The target is SufU, a zinc-dependent sulfurtransferase involved in bacterial iron-sulfur cluster assembly. The site lies across its N-terminal helix and a stretch of helices and loop in the second half of the chain.

Target sequence: MNDLRDLYQEVLLDHSKRPRNFGVLADADHQAVGHNPLCGDKVVVYLRMDGDRIADIRFQGQGCAVSQASASMMTESVKGKTRAEAEALFKRFHELLTGTAGPETVSELGKLAIFAGVRKYPVRVKCATLAWHTLHAALARKAETVSTE

Starting binder, a 66-residue minibinder: SDRRERYLDLMLDAYMMVLRESGYDNFSDEEYLEFLTKTAKKNLSDKFTDEEIEERAKYFIEKMNQ

Predicted structure:
């Protein structure tokens, strides 16, 4: 139990140093750019949609370990999901970050539950949500820049 | 499998931490065990068998009470 904070840091570092789905998606049909002026984080989300499903997703950007890990884990979590399922997952993630997550929300978040600790740090909450706001924008429209200002 | 086991332990702790910090800190050990196993089976079945999950969740609850 006493070593579990180090394990959380290890998972966050793994995803920030070895991000999944990182890079440009050459056949993307939706994309958006997100920017967090508070910490200077920037993310680009690329989507290839198959009807209402996210067939493939990639991201690029740089920023703090929290924003990079969140983007990496977000792409793993929403690949293959419908627009509605991805938006529902974002809503549950927001519940986690506001301290209102019950057992069902924790169960639905799965590995994203590791982000619970950031809710103590308001600046880090912005970092954790940047990729998700950018995904929301990408789902709604093509080639548009998003800001979390 | 030490790396796999650490990953499962990390996820069980994350589930427990979120639940308890959200105000659900009055469950019995049996209720926590049920929550952990159900949640892990739902979310980690592509990486762990039901038996692996049940065994580690029981160990986690036992260790939490030491």
């Amino acid at each position: 139990m006493n070593d579990l904070r180090d394990l959380y840091q290890e998972v966050l570092l793994d995803h920030s140093k070895r991000p999944r789905n990182f890079g440009v998606l050459a056949d993307a049909d939706h994309q958006a750019v997100g920017h967090n002026p508070l910490c200077g984080d920037k993310v680009v989300v690329y989507l290839r949609m198959d009807g209402d499903r996210i067939a493939d997703i990639r991201f690029q950007g740089q920023g703090c370990a929290v924003s990079q890990a969140s983007a990496s884990m977000m792409t793993e979590s929403v690949k293959g999901k419908t627009r509605a399922e991805a938006e529902a997952l974002f809503k549950r993630f927001h519940e986690l970050l506001t301290g209102t997550a019950g057992p069902e929300t924790v169960s639905e978040l799965g590995k994203l539950a590791i982000f619970a600790g950031v809710r103590k740090y308001p600046v880090r909450v912005k970092c954790a949500t940047l990729a998700w706001h950018t995904l929301h924008a990408a789902l709604a429209r093509k080639a548009e820049t998003v800001s979390t200002e | 499998s030490d790396r796999r086991e650490r990953y499962l332990d990390l996820m069980l702790d994350a589930y427990m931490m979120v639940l308890r910090e959200s105000g659900y800190d009055n469950f019995s050990d049996e209720e926590y065990l049920e929550f952990l196993t159900k949640t892990a089976k739902k979310n980690l079945s592509d990486k762990f068998t039901d038996e692996e999950i049940e065994e580690r969740a029981k160990y986690f609850i036992e260790k939490m009470n030491q």

Every structure and outcome here is computed rather than measured. The starting design has no reliably predicted position on the target. Each variant is made from the best design so far and compared with it.

## Variant 1: V18T

Problem: What does V18T, in the binder's first helix, do to the predicted strength of the complex?

Solution: It strengthens it, and we keep the replacement. The binder now has a defined pose, with T18 against the target's L96 and V106. Threonine is about the size of valine and adds a hydroxyl, but no hydrogen bond to the target appears to explain the gain.

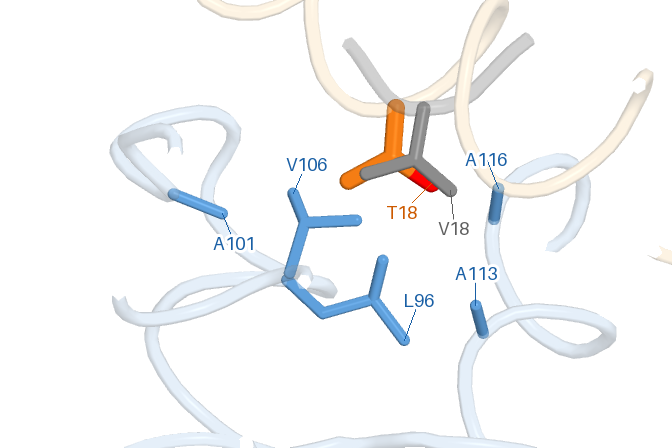
V18T near target L96 and V106, with the old side chain gray, the new one orange and target residues blue. The close-ups each come from a single predicted structure, whose polar contacts are dashed; the discussion ignores those that don't recur across predictions.

## Variant 2: L19A and S22T

Problem: True or false: L19A with S22T changes predicted binding very little.

Solution: False; it deteriorates sharply, and the pose becomes uncertain. Binder L19 rests on target P103, while binder S22 meets target T100 and hydrogen-bonds to the backbone of A101. Alanine offers less surface and threonine may crowd the loop, so either could be responsible.

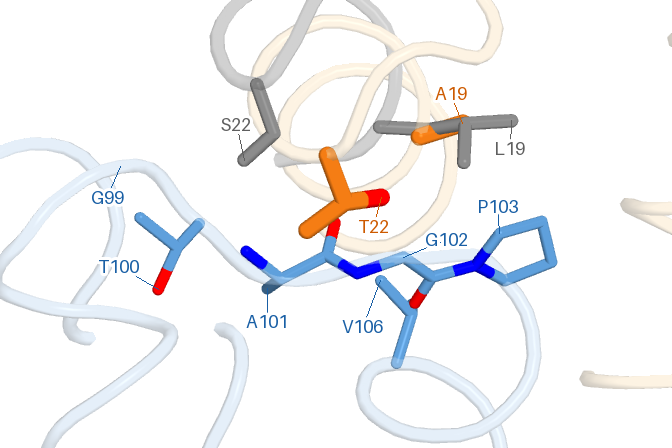
L19A and S22T laid onto the earlier pose, beside target T100, A101 and P103.

## Variant 3: Y7L and N43Q

Problem: Does Y7L with N43Q weaken the predicted interaction?

Solution: Yes, greatly, and no dependable pose remains. Binder Y7 only grazes target K111, but N43, in the second helix, touches target G110 and hydrogen-bonds to the backbone of S107. Glutamine's extra carbon might misplace that bond, though the pair isolates neither replacement.

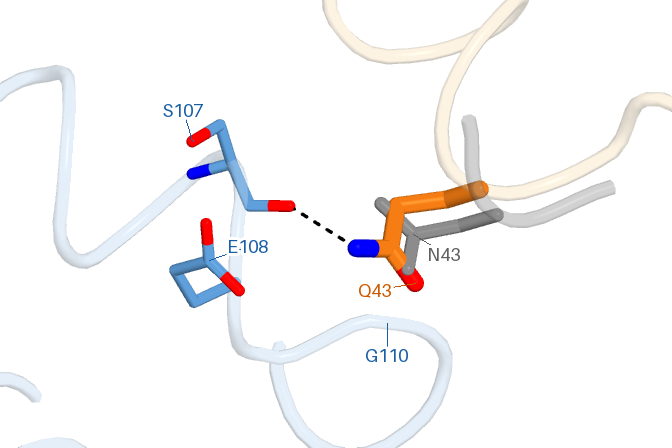
N43Q beside target S107, E108 and G110.

## Variant 4: L19M and K47L

Problem: What do L19M and K47L do to the modelled strength of the complex?

Solution: They weaken it, leaving the placement unclear. Flexible methionine may cover target P103 less snugly than leucine. The binder's loop residue K47 only brushes target K111, but losing its charge could also matter.

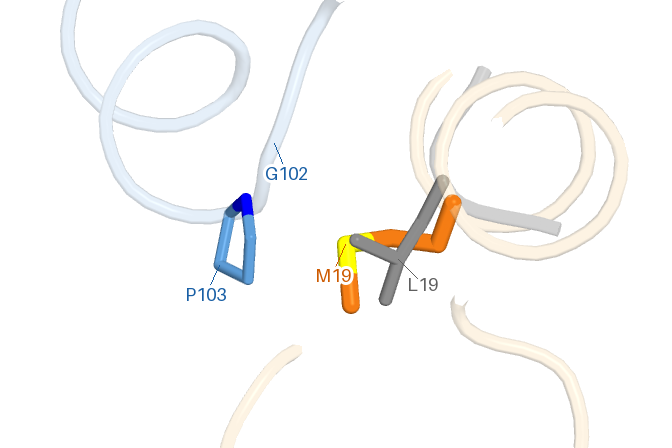
L19M beside target G102 and P103.

## Variant 5: S22N

Problem: True or false: S22N changes predicted binding very little.

Solution: False; it deteriorates, and the binder has no settled position. Asparagine can hydrogen-bond too, but in this version of the binder it may not fit where serine meets target T100 and A101.

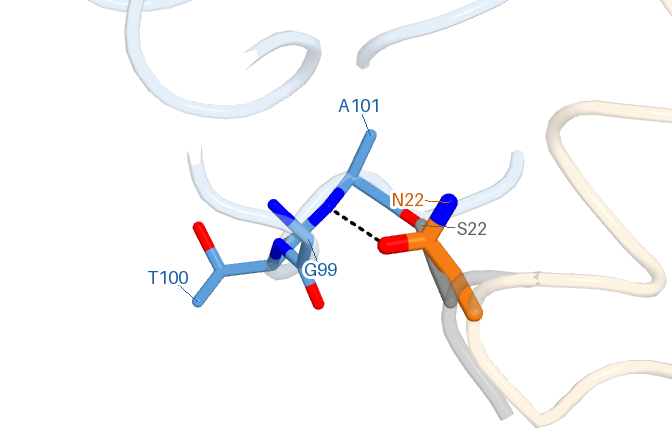
S22N beside target G99, T100 and A101.

## Variant 6: E21I

Problem: Does E21I weaken the computed interaction?

Solution: Yes, and the pose is again uncertain. Binder E21 forms salt bridges with target R119 and K120. Isoleucine cannot pair with those positive charges, which probably explains the loss.

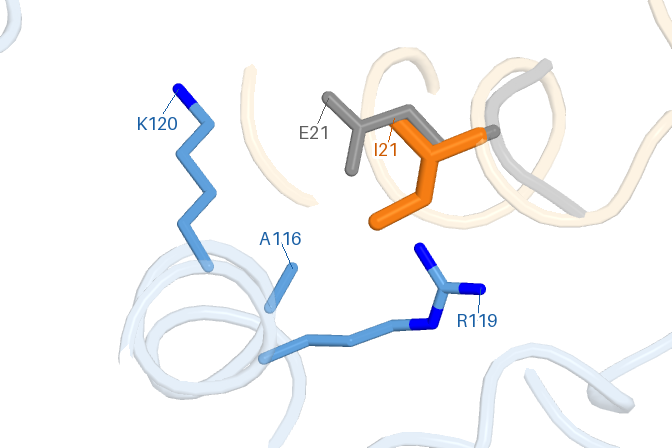
E21I beside target R119 and K120.

## Variant 7: D13F and Y15W

Problem: What do D13F and Y15W do to the predicted strength of the complex?

Solution: They strengthen it greatly, and both carry forward. Binder W15 keeps tyrosine's contact with target V106, trades A113 for G110, and hydrogen-bonds to the G110 backbone. Glycine has no side chain, which likely leaves room for the larger ring. Binder F13 retains aspartate's contact with the hydrophobic target L4 but gives up M1 and a hydrogen bond to Y8.

Elsewhere, binder K42 reaches target S107 and E108, while binder E21 loses target K120. The credit belongs to the pair.

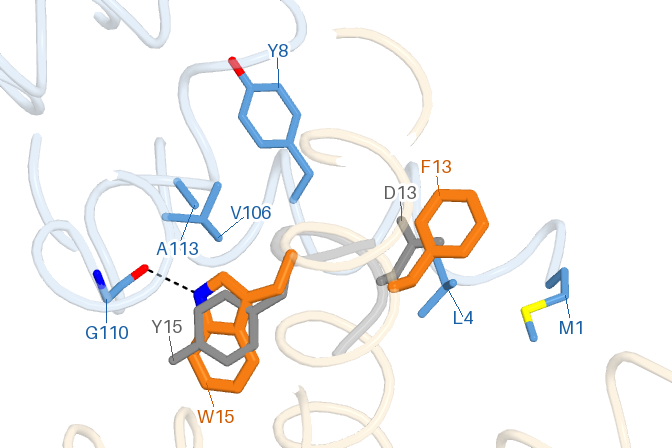
D13F and Y15W with target L4, Y8, V106 and G110.

## Variant 8: S22Y and L44Q

Problem: True or false: S22Y with L44Q changes modelled binding very little.

Solution: False; it deteriorates badly. Binder S22 hydrogen-bonds to the backbone of target G99 and A101. Tyrosine bonds to target L96 instead and stretches to A116 and R119. Meanwhile Q44, in a binder loop, lets go of target K111, and binder M11 loses target I114. The ring's wider reach evidently does not compensate.

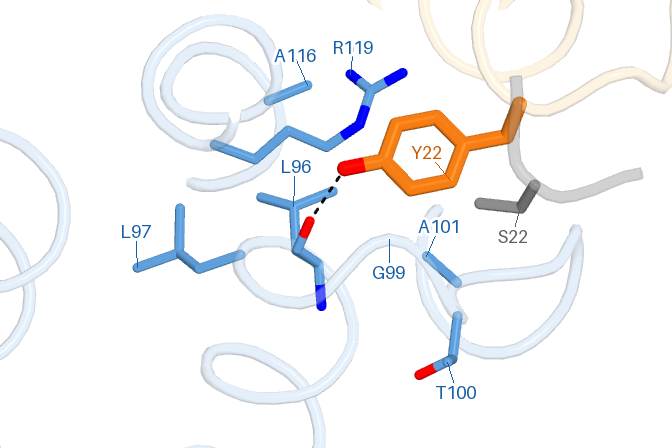
S22Y among target L96, G99, A101, A116 and R119.

## Variant 9: M11Q and L44I

Problem: Does M11Q with L44I weaken the predicted interaction?

Solution: Yes, by a wide margin. Binder M11 lies against target K111 and I114, whereas polar glutamine keeps only K111. Binder I44 scarcely reaches that lysine, and the binder's K47 now sits near its like charge. Both replacements plausibly loosen the same nonpolar patch.

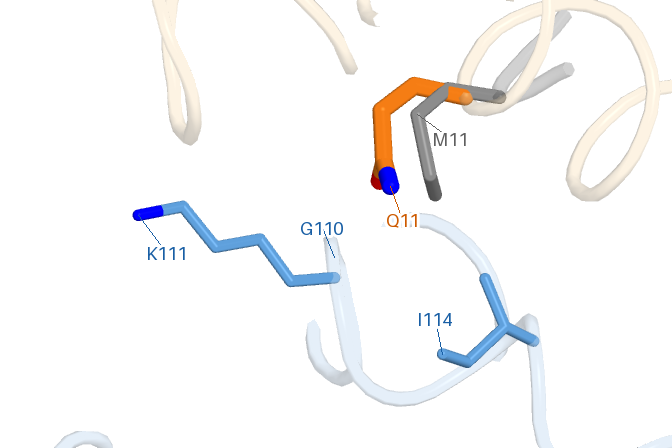
M11Q beside target K111 and I114.

## Variant 10: S22R and T39V

Problem: What do S22R and T39V do to the computed strength of the complex?

Solution: They weaken it severely. Binder R22 swaps serine's backbone hydrogen bonds for one to target L96 and brings a positive charge near target R119. V39, in the binder's second helix, sits closer against target S107, but binder K42 loses target S107 and E108. Repulsion is a plausible contributor, though it is not isolated.

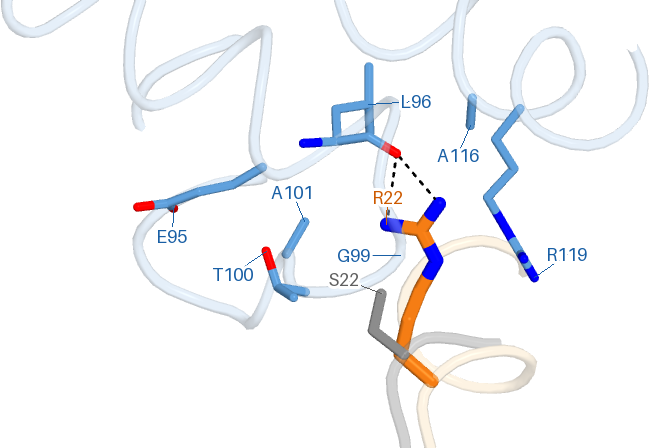
S22R near target L96, G99 and R119.

## Variant 11: T18L

Problem: True or false: T18L changes predicted binding very little.

Solution: False; it deteriorates. Leucine keeps target L96 and V106 and adds A113, but binder L19 loses target G102. The larger side chain may nudge the helix away from the loop.

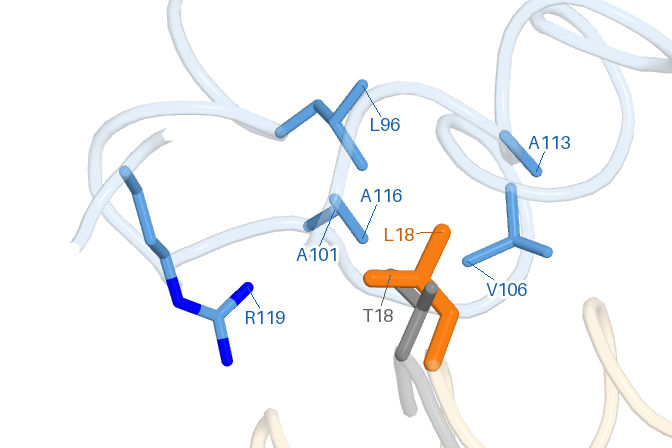
T18L among target L96, V106 and A113.

## Variant 12: M11A

Problem: Does M11A weaken the modelled interaction?

Solution: Yes, drastically. Alanine loses target K111 and I114 and only skims target L7. Binder L44 also leaves target K111, and new contacts elsewhere do not make up for it. This single replacement suggests that methionine's long nonpolar side chain supports the whole patch.

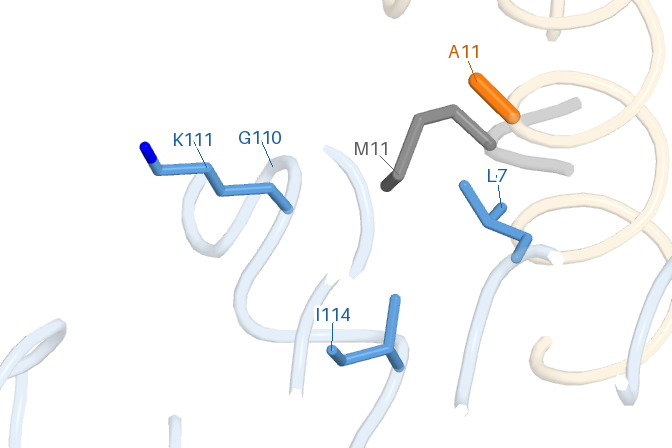
M11A with target L7, K111 and I114.

## Variant 13: S22N

Problem: What does S22N do to the predicted strength of the complex, now that the binder carries F13 and W15?

Solution: It strengthens it, and we keep it. Asparagine preserves the hydrogen bond to the backbone of target A101, gives up the bond to G99, and nestles against both residues instead of T100. Variant 5 went the other way, so D13F and Y15W may have shifted or steadied the helix enough for asparagine to fit.

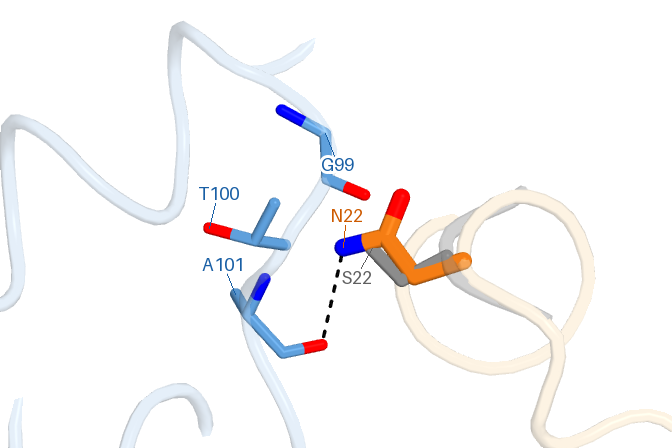
S22N with target G99, T100 and A101.

## Variant 14: Y24W

Problem: True or false: Y24W changes computed binding very little.

Solution: True. In this binder loop, either ring lies against target G102 and P103, and the larger one finds no new partner. Y24 stays.

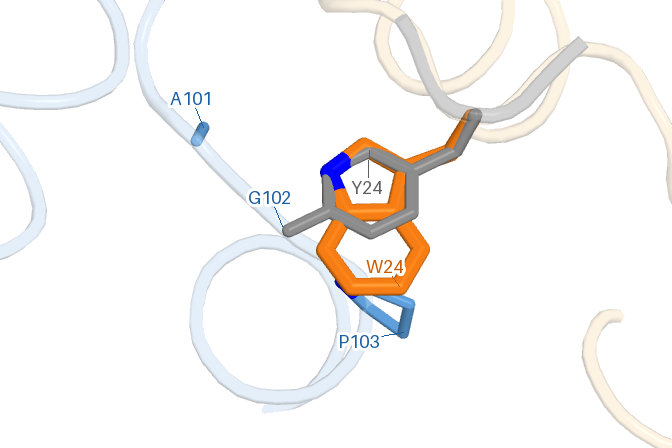
Y24W beside target G102 and P103.

## Variant 15: D9E and L44K

Problem: Does D9E with L44K weaken the predicted interaction?

Solution: Yes. Either acid at binder position 9 only brushes target L4. Binder K44 loses leucine's contact with target K111, perhaps because the lysines repel, and binder R3 loses its salt bridge with target E10. Position 44 is the likelier cause, but it never changes alone.

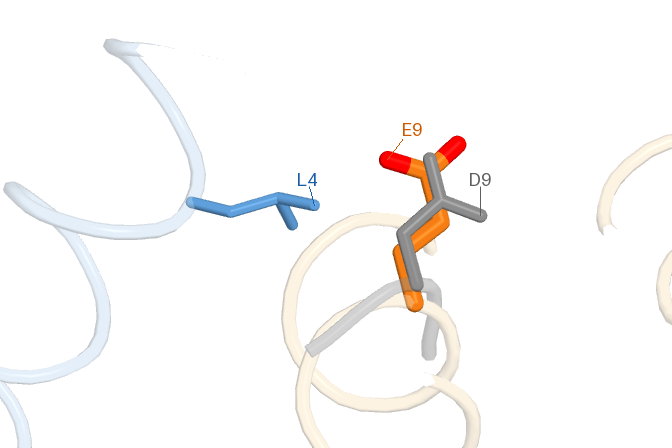
D9E near target L4.

## Variant 16: M16Y and F27W

Problem: What do M16Y and F27W do to the modelled strength of the complex?

Solution: They strengthen it, and both are kept. In the binder's loop, W27 settles onto target P103, which phenylalanine only grazes; aromatic faces often suit proline rings. Binder position 16 has no lasting target contact before or after, though an indirect effect is possible. Binder L10 gains target I114 and binder F35 gains target S107, while some contacts of binder L19 and K42 drop away.

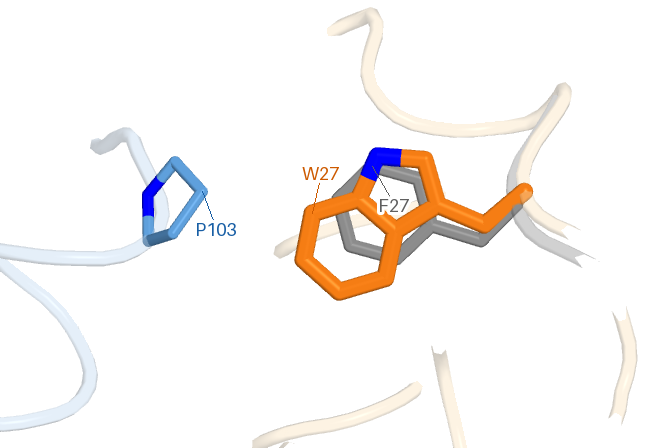
F27W beside target P103.

## What this target wants

Variant 16 is the best overall, with a confidently modelled interface and far better predicted binding than the start. It carries D13F, Y15W, M16Y, T18 from V18T, N22 from S22N, and W27 from F27W.

Final binder: SDRRERYLDLMLFAWYMTLRENGYDNWSDEEYLEFLTKTAKKNLSDKFTDEEIEERAKYFIEKMNQ

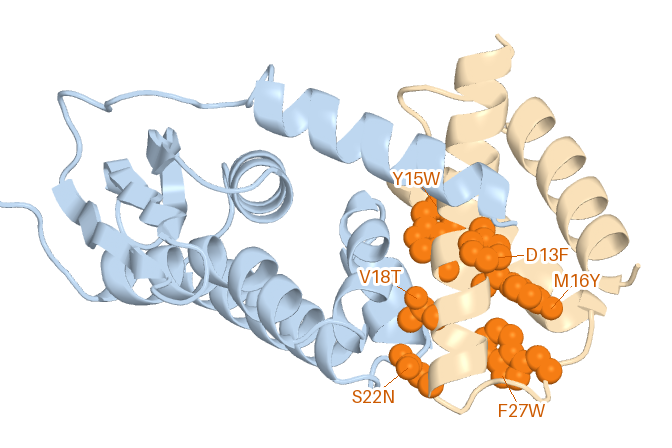
The final complex, with the target pale blue, the binder pale orange and side chains that differ from the start as orange spheres.

The predictions favor a first helix that lays nonpolar side chains along the target: binder L10, M11 and A14 around target I114, F13 on target L4, and W15 over target V106 and G110. Binder position 11 seems to need length, and position 18 does best with the compact threonine. Around target P103, they favor binder L19 and aromatic rings at 24, 27 and 35, though enlarging Y24 adds nothing notable.

The favored polar contacts are an acid at binder position 21 facing target R119, and short hydrogen-bonding side chains at 22 and 43 reaching the backbone of target A101 and S107. At 22, the choice between serine and asparagine depends on the rest of the binder. Leucine suits binder position 44 beside target K111, although that evidence comes only from paired replacements.

The predictions argue against shortening M11, enlarging T18 or removing the charge of E21. Less directly, they discourage bulky side chains at binder position 22 and positive charges close to target K111 or R119.